Reshaping a nanobody against a Myb/SANT-like domain

The target was a Myb/SANT-like domain-containing protein from sweet flag, Acorus calamus, possibly just one domain of it. The site lay where a helix ran into a loop, with a later stretch of the chain alongside. All the structures and binding effects here were computed, and only experiments could confirm them.

The target sequence: MDPTMSRFMQKCLVEHAEKGMKIDNTFKRPAFIATARAVSEKFNVLCTDSNVENHLRTLKTKYSQIKRLKNMSGVGWDDTLKMITMDNDAYNEYVQAHVKDEPYLNKPIEIYDEMMIICGDDQATEVLHDQ

The starting nanobody: QVKLEESGGGLVQAGRSLRLSCAASEHLSSLFAMGWFRQAPGKERESVAVILINDGSTSYADSVKGRFTISRDNAKKTLYLQMNSLKPEDTAVYYCAAFRLSSRSWSSWGQGTQVTVSS

The predicted pose of the binder on its target:
Amino acid sequence: MDPTMSRFMQKCLVEHAEKGMKIDNTFKRPAFIATARAVSEKFNVLCTDSNVENHLRTLKTKYSQIKRLKNMSGVGWDDTLKMITMDNDAYNEYVQAHVKDEPYLNKPIEIYDEMMIICGDDQATEVLHDQ
Amino acid sequence: QVKLEESGGGLVQAGRSLRLSCAASEHLSSLFAMGWFRQAPGKERESVAVILINDGSTSYADSVKGRFTISRDNAKKTLYLQMNSLKPEDTAVYYCAAFRLSSRSWSSWGQGTQVTVSS
């Protein structure tokens, strides 16, 4: 999926989540249908609810990878830039052995807050006791 | 988890009004959104009205637009649903719910209050 289209789709899903369509970590099917319609109209393409659902699955995998890296020892988090920070020497050594992780290190993660909302899962056990 | 307790349900004739209340165990400012949901027998739970806590923006299901109003009182830690011009189709168990960013979904629920609208 085109990056511009993906960003629009994610913002649509955030709105649906906020409006009650994400209950107990599960999106209701009408959210996918409405999002597919909005994407199709905005970009003059055929986007189906299945395409939205499949792309969300891809985004969840990406988000899971970002979470793993964010919790890795030797990294920091810049909350203003939404960026996982790593010392330059450590970064250069690390990415040589972990090519798949390179796009998420020392670079701002676009629309991280939206991704957190739509891909965020049952971290309820970790956040059970939070405010 | 925030604790939510609904009140104000009951039996009412069509065309009349009810006001639902939901008491929260913590300040509403700690929540991203609050809302009212309903579930009729044999149907899925559906969103009725939602308010985003930070900016106060609201949204409504099409079936209740112009008849129902969501509001809040931060000092009382209370969410309200004013339900006017009630119809038999509004008969359902009404649930207060909260969306916390740390939970990333509607995952905090009251026990529900029954609203029955007779013709």

Residues were numbered sequentially along each chain, without an antibody numbering scheme. At the start, the binder's CDR3 made most of the contacts, following the target from Ala17 to Asn25 and reaching across to Met116, Ile117, Gly120 and Val127. CDR1 met the target's Glu18, CDR2 met Lys19, and the framework covered Gly20 and Ile23. Every substitution was made in the binder.

1. The first mutant tried Ser102Pro with Ser103Gly, and predicted binding dropped sharply. These CDR3 serines had rested against the target's Val127 and brushed Asn25, respectively; the mutant could not be placed reliably. Proline restricts a backbone and glycine loosens it, so the loop may have changed shape, though neither could be blamed alone.

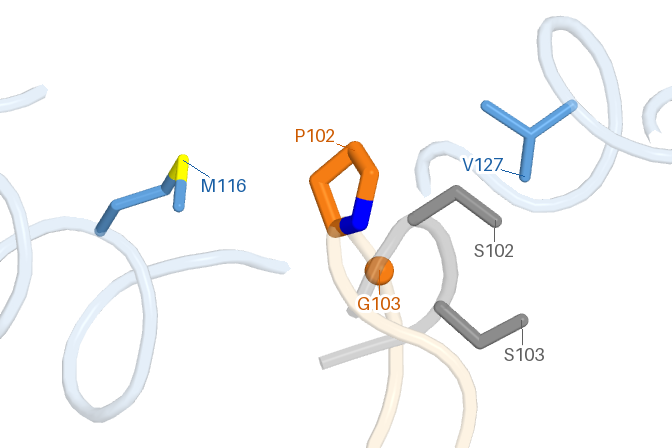
Ser102Pro and Ser103Gly, overlaid on the earlier pose near target Met116 and Val127, with old side chains gray, new ones orange and target residues blue. Here and below, any dashes link polar atoms that lie close in one sampled model; the text follows the consensus of the predictions, so the two can differ.

2. In the presence of Leu101Phe, modelled binding appeared diminished. This CDR3 leucine had lain against the target's Ile117, and with phenylalanine no dependable binding arrangement emerged. Both are hydrophobic, so the larger, flat ring may have been the wrong shape.

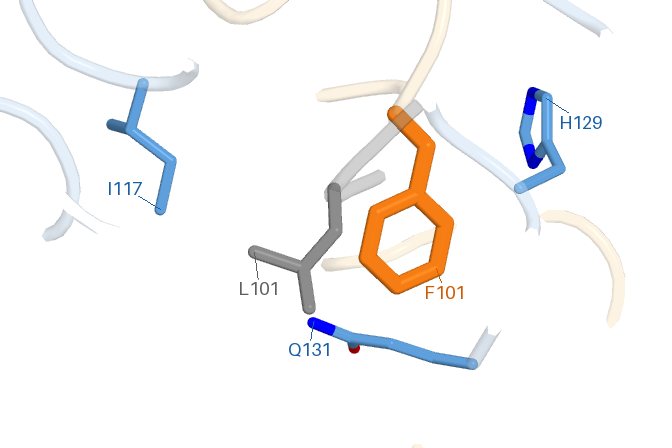
Leu101Phe with target Ile117, His129 and Gln131.

3. As for Ser102Lys, predicted binding suffered. The serine had touched the target's Val127, whereas the lysine mutant's position was uncertain. A long, charged side chain was perhaps a poor neighbour for valine.

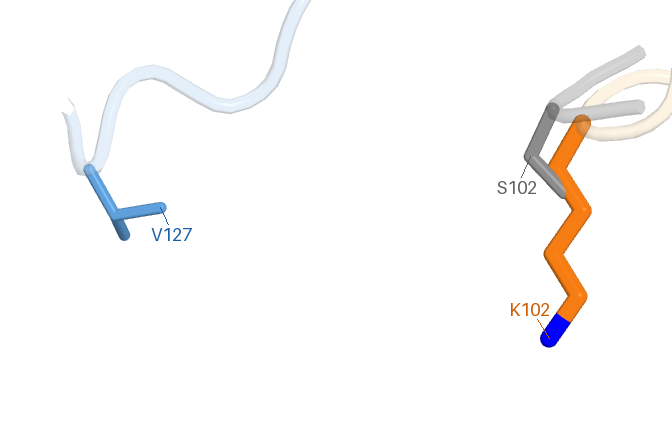
Ser102Lys with target Val127.

4. So, Phe99Ile with Arg104Ala versus the best design so far, still the original: the mutant was predicted to bind far more weakly. In CDR3, Phe99 had covered the target's Ala17, while Arg104 had leaned on Met116 and Gly120 and hydrogen-bonded through its backbone to Lys22. No convincing complex formed. Both substitutions removed bulk that probably supported the interface, but their effects could not be separated.

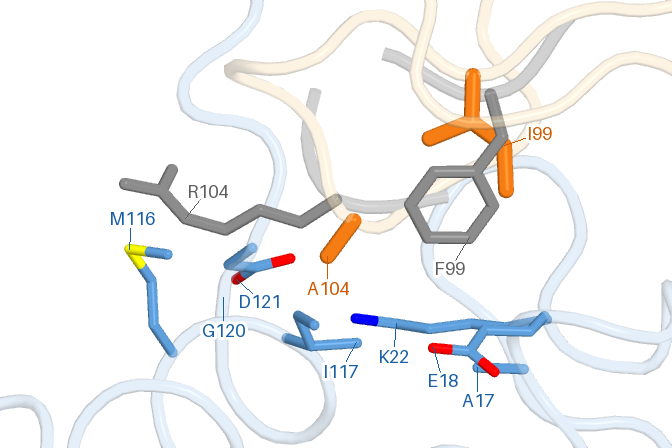
Phe99Ile and Arg104Ala, overlaid on the earlier pose near target Ala17, Lys22, Met116 and Gly120.

5. Modelling suggested that, upon Ser105Tyr, the binder lost much of its affinity. This CDR3 serine had nestled against the target's Lys22 and hydrogen-bonded to both the backbone and side chain of Asn25. The mutant had no trustworthy placement. Tyrosine also offers a hydroxyl, but at the far end of a ring, probably too distant for those bonds.

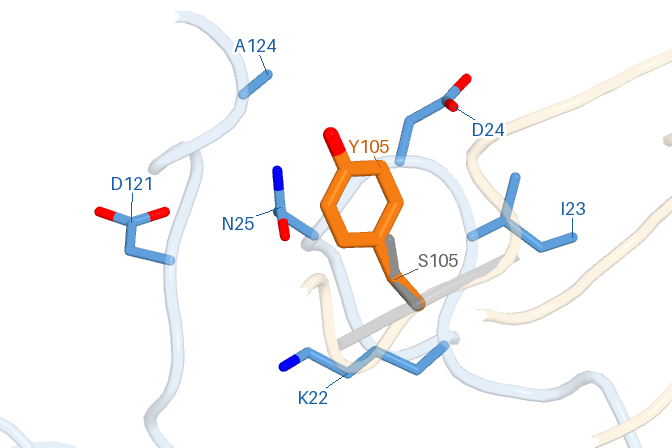
Ser105Tyr, overlaid on the earlier pose near target Lys22, Asp24 and Asn25.

6. Arg104Asp rendered the binder far less sticky toward the target in the model. Arginine had reached the target's Met116 and Gly120; with aspartate, the prediction did not settle on a complex. The short side chain probably lacked that reach, and it brought negative charge near the target's Asp121.

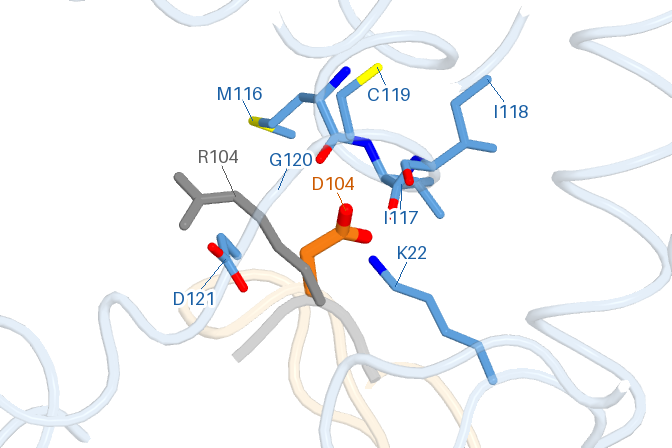
Arg104Asp, overlaid on the earlier pose near target Met116, Gly120 and Asp121.

7. The next mutant tried Arg104Trp, and predicted binding rose greatly. In place of arginine's contacts with the target's Lys22, Met116 and Gly120, tryptophan pressed against Val14, Glu18 and Ile117 and hydrogen-bonded to the backbone of Val14. The indole seemed well suited to this spot between helices, offering a broad nonpolar face and a hydrogen-bond donor together. Elsewhere, the binder's Glu44 gained a salt bridge to the target's Lys28, Phe99 reached Glu18, and Ser102 made a backbone hydrogen bond with Asp121. Some contacts went, including that of the binder's Leu101 with Ile117. This became the best design so far.

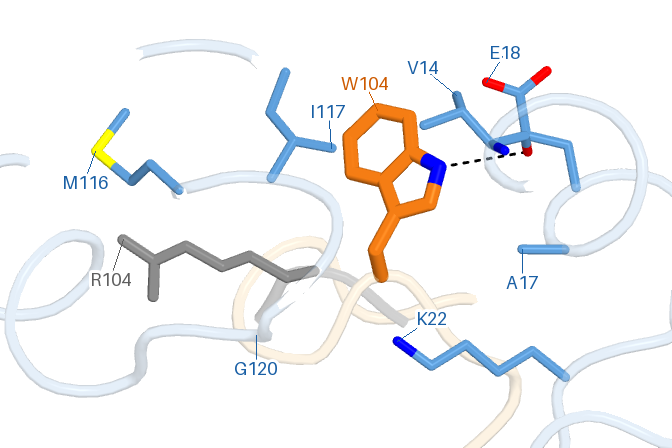
Arg104Trp with target Val14, Glu18, Met116 and Ile117.

8. With Ser59Asp and Leu101Pro present, modelled binding appeared enhanced. In CDR2, Ser59 had only grazed the target's Lys19; aspartate sat against it, a plausible charge match, although no salt bridge appeared. Leu101 had by then only brushed the target's Thr125, whereas proline rested on it and made a backbone hydrogen bond with Asp121, perhaps by steadying the loop. The binder's Phe32 also reached Thr125, and Trp104 reached Ala124, while the Glu44 salt bridge and the Ser102 backbone bond disappeared. Credit could not be divided, and both substitutions joined Trp104 in the best design so far.

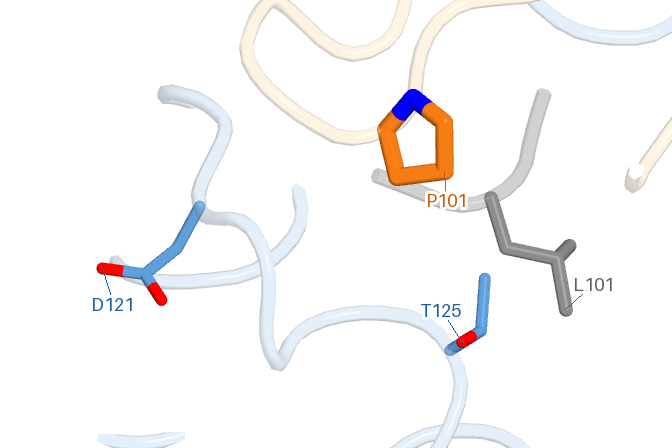
Leu101Pro with target Asp121 and Thr125.

9. When it came to Pro101Leu with Trp104Arg, predicted binding suffered. Leucine gave up proline's contacts with the target's Asp121 and Thr125 and just skimmed Glu126. Arginine touched Ile117 and Gly120 and hydrogen-bonded to the Ile117 backbone, but abandoned tryptophan's contacts with Val14, Glu18, Ala124, Thr125 and Leu128. Its slender chain apparently could not fill the same space, though the loss belonged to both reversions together.

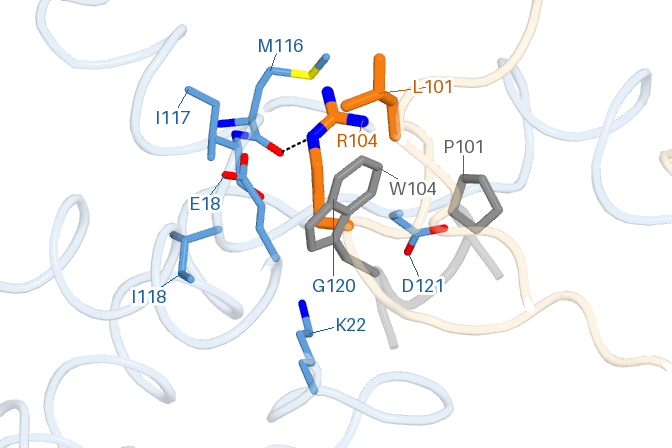
Pro101Leu and Trp104Arg with target Glu18, Ile117, Gly120 and Asp121.

10. Ser105Arg versus the best design so far: the mutant was expected to bind much more weakly. Serine had still touched the target's Lys22 and bonded to the Asn25 backbone, but the arginine mutant found no reliable fit. Like tyrosine, it may have been too large, and it also put positive charge beside a lysine.

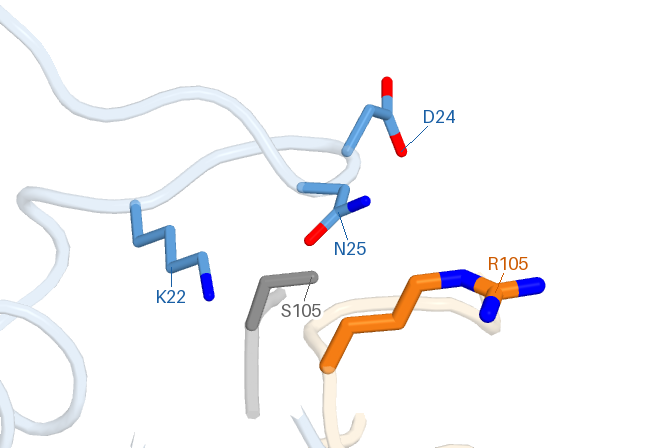
Ser105Arg, overlaid on the earlier pose near target Lys22, Asp24 and Asn25.

11. Modelling suggested that, with Phe32Pro and Asp59Tyr, the binder lost affinity. In CDR1, Phe32 had spanned the target's Glu18 and Thr125; proline kept no consistent contact. Tyrosine still met the target's Lys19, though without a complementary charge. The binder regained the Glu44 salt bridge and Ser102 backbone bond, but lost hydrogen bonds from Ser47 to Lys19 and from Pro101 to Asp121. The missing ring at 32 was a plausible cause, but was not tested alone.

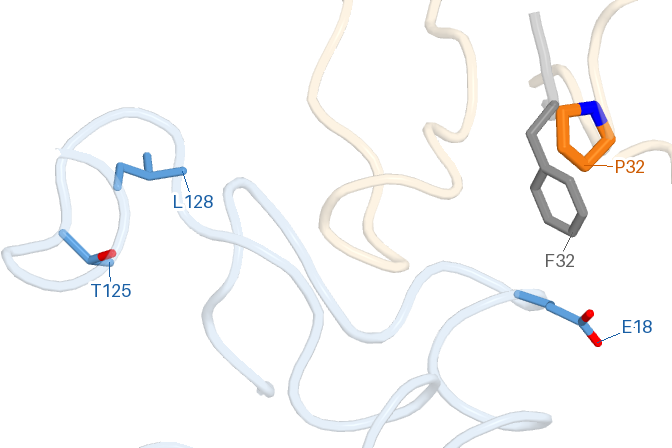
Phe32Pro with target Glu18, Thr125 and Leu128.

12. Phe99Leu made the binder much less sticky, according to the model. The ring had covered the target's Ala17 and Glu18, and with leucine the binding arrangement became uncertain. Since this substitution came alone, it suggested that hydrophobicity was not enough here: the helix seemed to need phenylalanine's broad, flat surface.

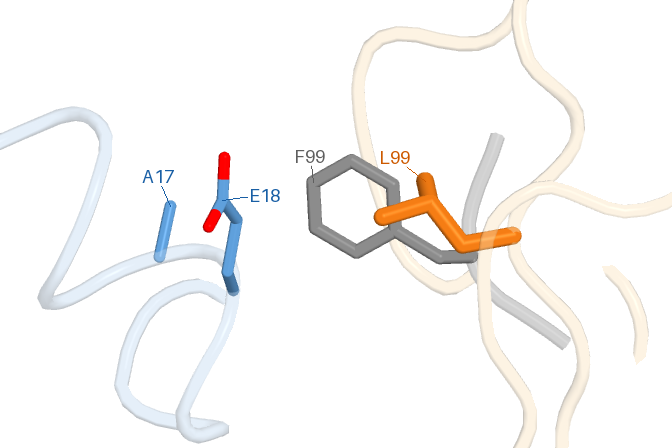
Phe99Leu, overlaid on the earlier pose near target Ala17 and Glu18.

13. Another mutant tried Pro101Arg with Ser102Gly, and predicted binding fell steeply. Arginine held no lasting contact where proline had engaged the target's Asp121 and Thr125. Glycine, like the serine before it, only skimmed the loop around Asp121. The binder's Trp104 picked up Lys22 and Met116, but Phe32, Phe37 and Phe99 each lost a contact. Replacing proline and adding glycine may together have left CDR3 too flexible.

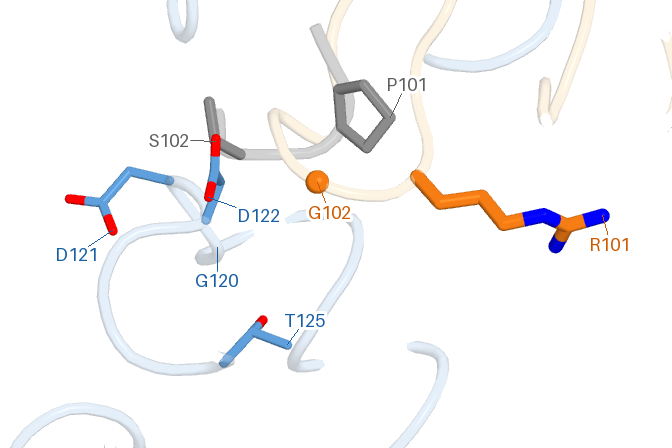
Pro101Arg and Ser102Gly with target Asp121, Asp122 and Thr125.

14. In the presence of Ser102Gly and Trp106Tyr, modelled binding appeared essentially unaffected, and neither was kept. In CDR3, Trp106 had hydrogen-bonded to the backbone of the target's Ala17; tyrosine bonded to that of Glu18 instead. It preserved the packing against Glu18 and Gly20 and the backbone pairing with Lys22 and Asp24, so either ring seemed to serve. Glycine turned serine's glancing contact into a backbone hydrogen bond with the target's Asp122, while Pro101 lost its bond to Asp121. Glycine's tolerance here hinted that Pro101Arg had driven the previous loss, although the accompanying changes differed.

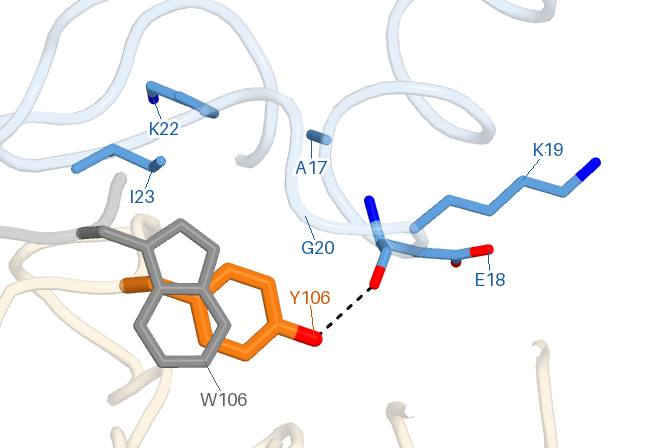
Trp106Tyr with target Ala17, Glu18, Gly20 and Lys22.

15. On the matter of Ser103Met with Trp106Tyr, predicted binding was about the same, and the best design so far stood. Methionine kept serine's backbone bond to the target's Lys22 and its contact with Asn25, and added Asp24. Tyrosine behaved as before, and the binder's Glu44 again paired with the target's Lys28. Position 103 apparently had room for a longer side chain, but the extra contacts brought no evident gain.

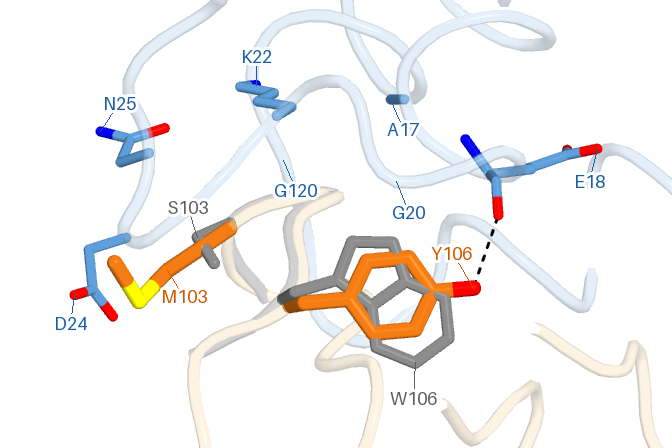
Ser103Met and Trp106Tyr with target Glu18, Lys22, Asp24 and Asn25.

16. So, Ser105Gln versus the best design so far: the mutant was predicted to bind far more weakly. Serine had fitted against the target's Lys22 and the Asn25 backbone, whereas glutamine gave no credible complex. Aromatic, charged and neutral polar replacements had now all fared badly, which pointed to size as the likely problem.

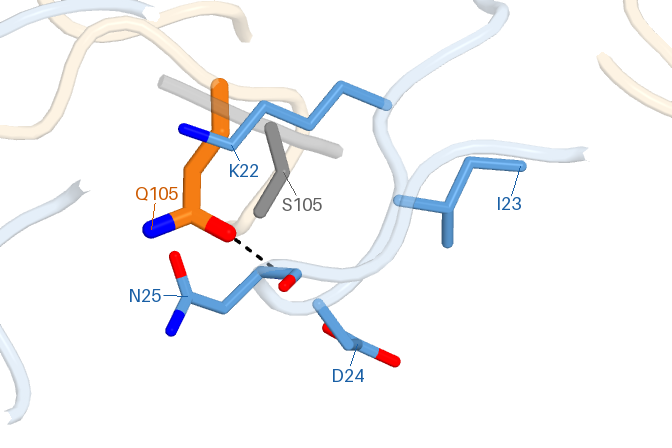
Ser105Gln, overlaid on the earlier pose near target Lys22, Asp24 and Asn25.

The best design overall was the eighth mutant, carrying Ser59Asp, Leu101Pro and Arg104Trp. It had a confidently modelled interface and was predicted to bind far better than the starting nanobody.

Its sequence: QVKLEESGGGLVQAGRSLRLSCAASEHLSSLFAMGWFRQAPGKERESVAVILINDGSTDYADSVKGRFTISRDNAKKTLYLQMNSLKPEDTAVYYCAAFRPSSWSWSSWGQGTQVTVSS

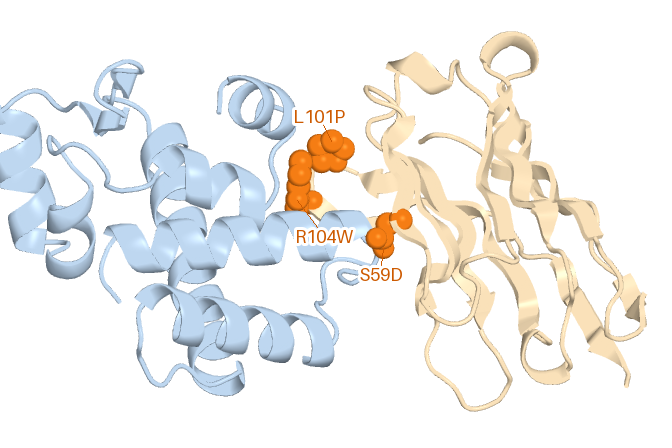
The final complex, with the target pale blue, the binder pale orange and side chains differing from the start as orange spheres.

What, then, did this target want? Above all, the predictions favored tryptophan at binder position 104, filling the space among the target's Val14, Glu18, Ile117, Ala124, Thr125 and Leu128. They favored phenylalanine at 99 over the target's Ala17 and Glu18, and a small serine at 105 beside Lys22 and Asn25. At 106, either tryptophan or tyrosine supported the backbone pairing with the target's loop. On evidence from paired substitutions, they also favored proline at 101, aspartate at 59 facing the target's Lys19, and keeping phenylalanine at 32. Glycine at 102 and methionine at 103 were tolerated alongside Tyr106.

The predictions argued against enlarging 105, losing the ring at 99, or putting a short side chain at 104. They also disfavored phenylalanine at 101 and lysine at 102 in the starting design, along with the pairs Pro102 with Gly103 and Arg101 with Gly102. Overall, they favored aromatic rings against the target's helices and a close backbone fit along its loop.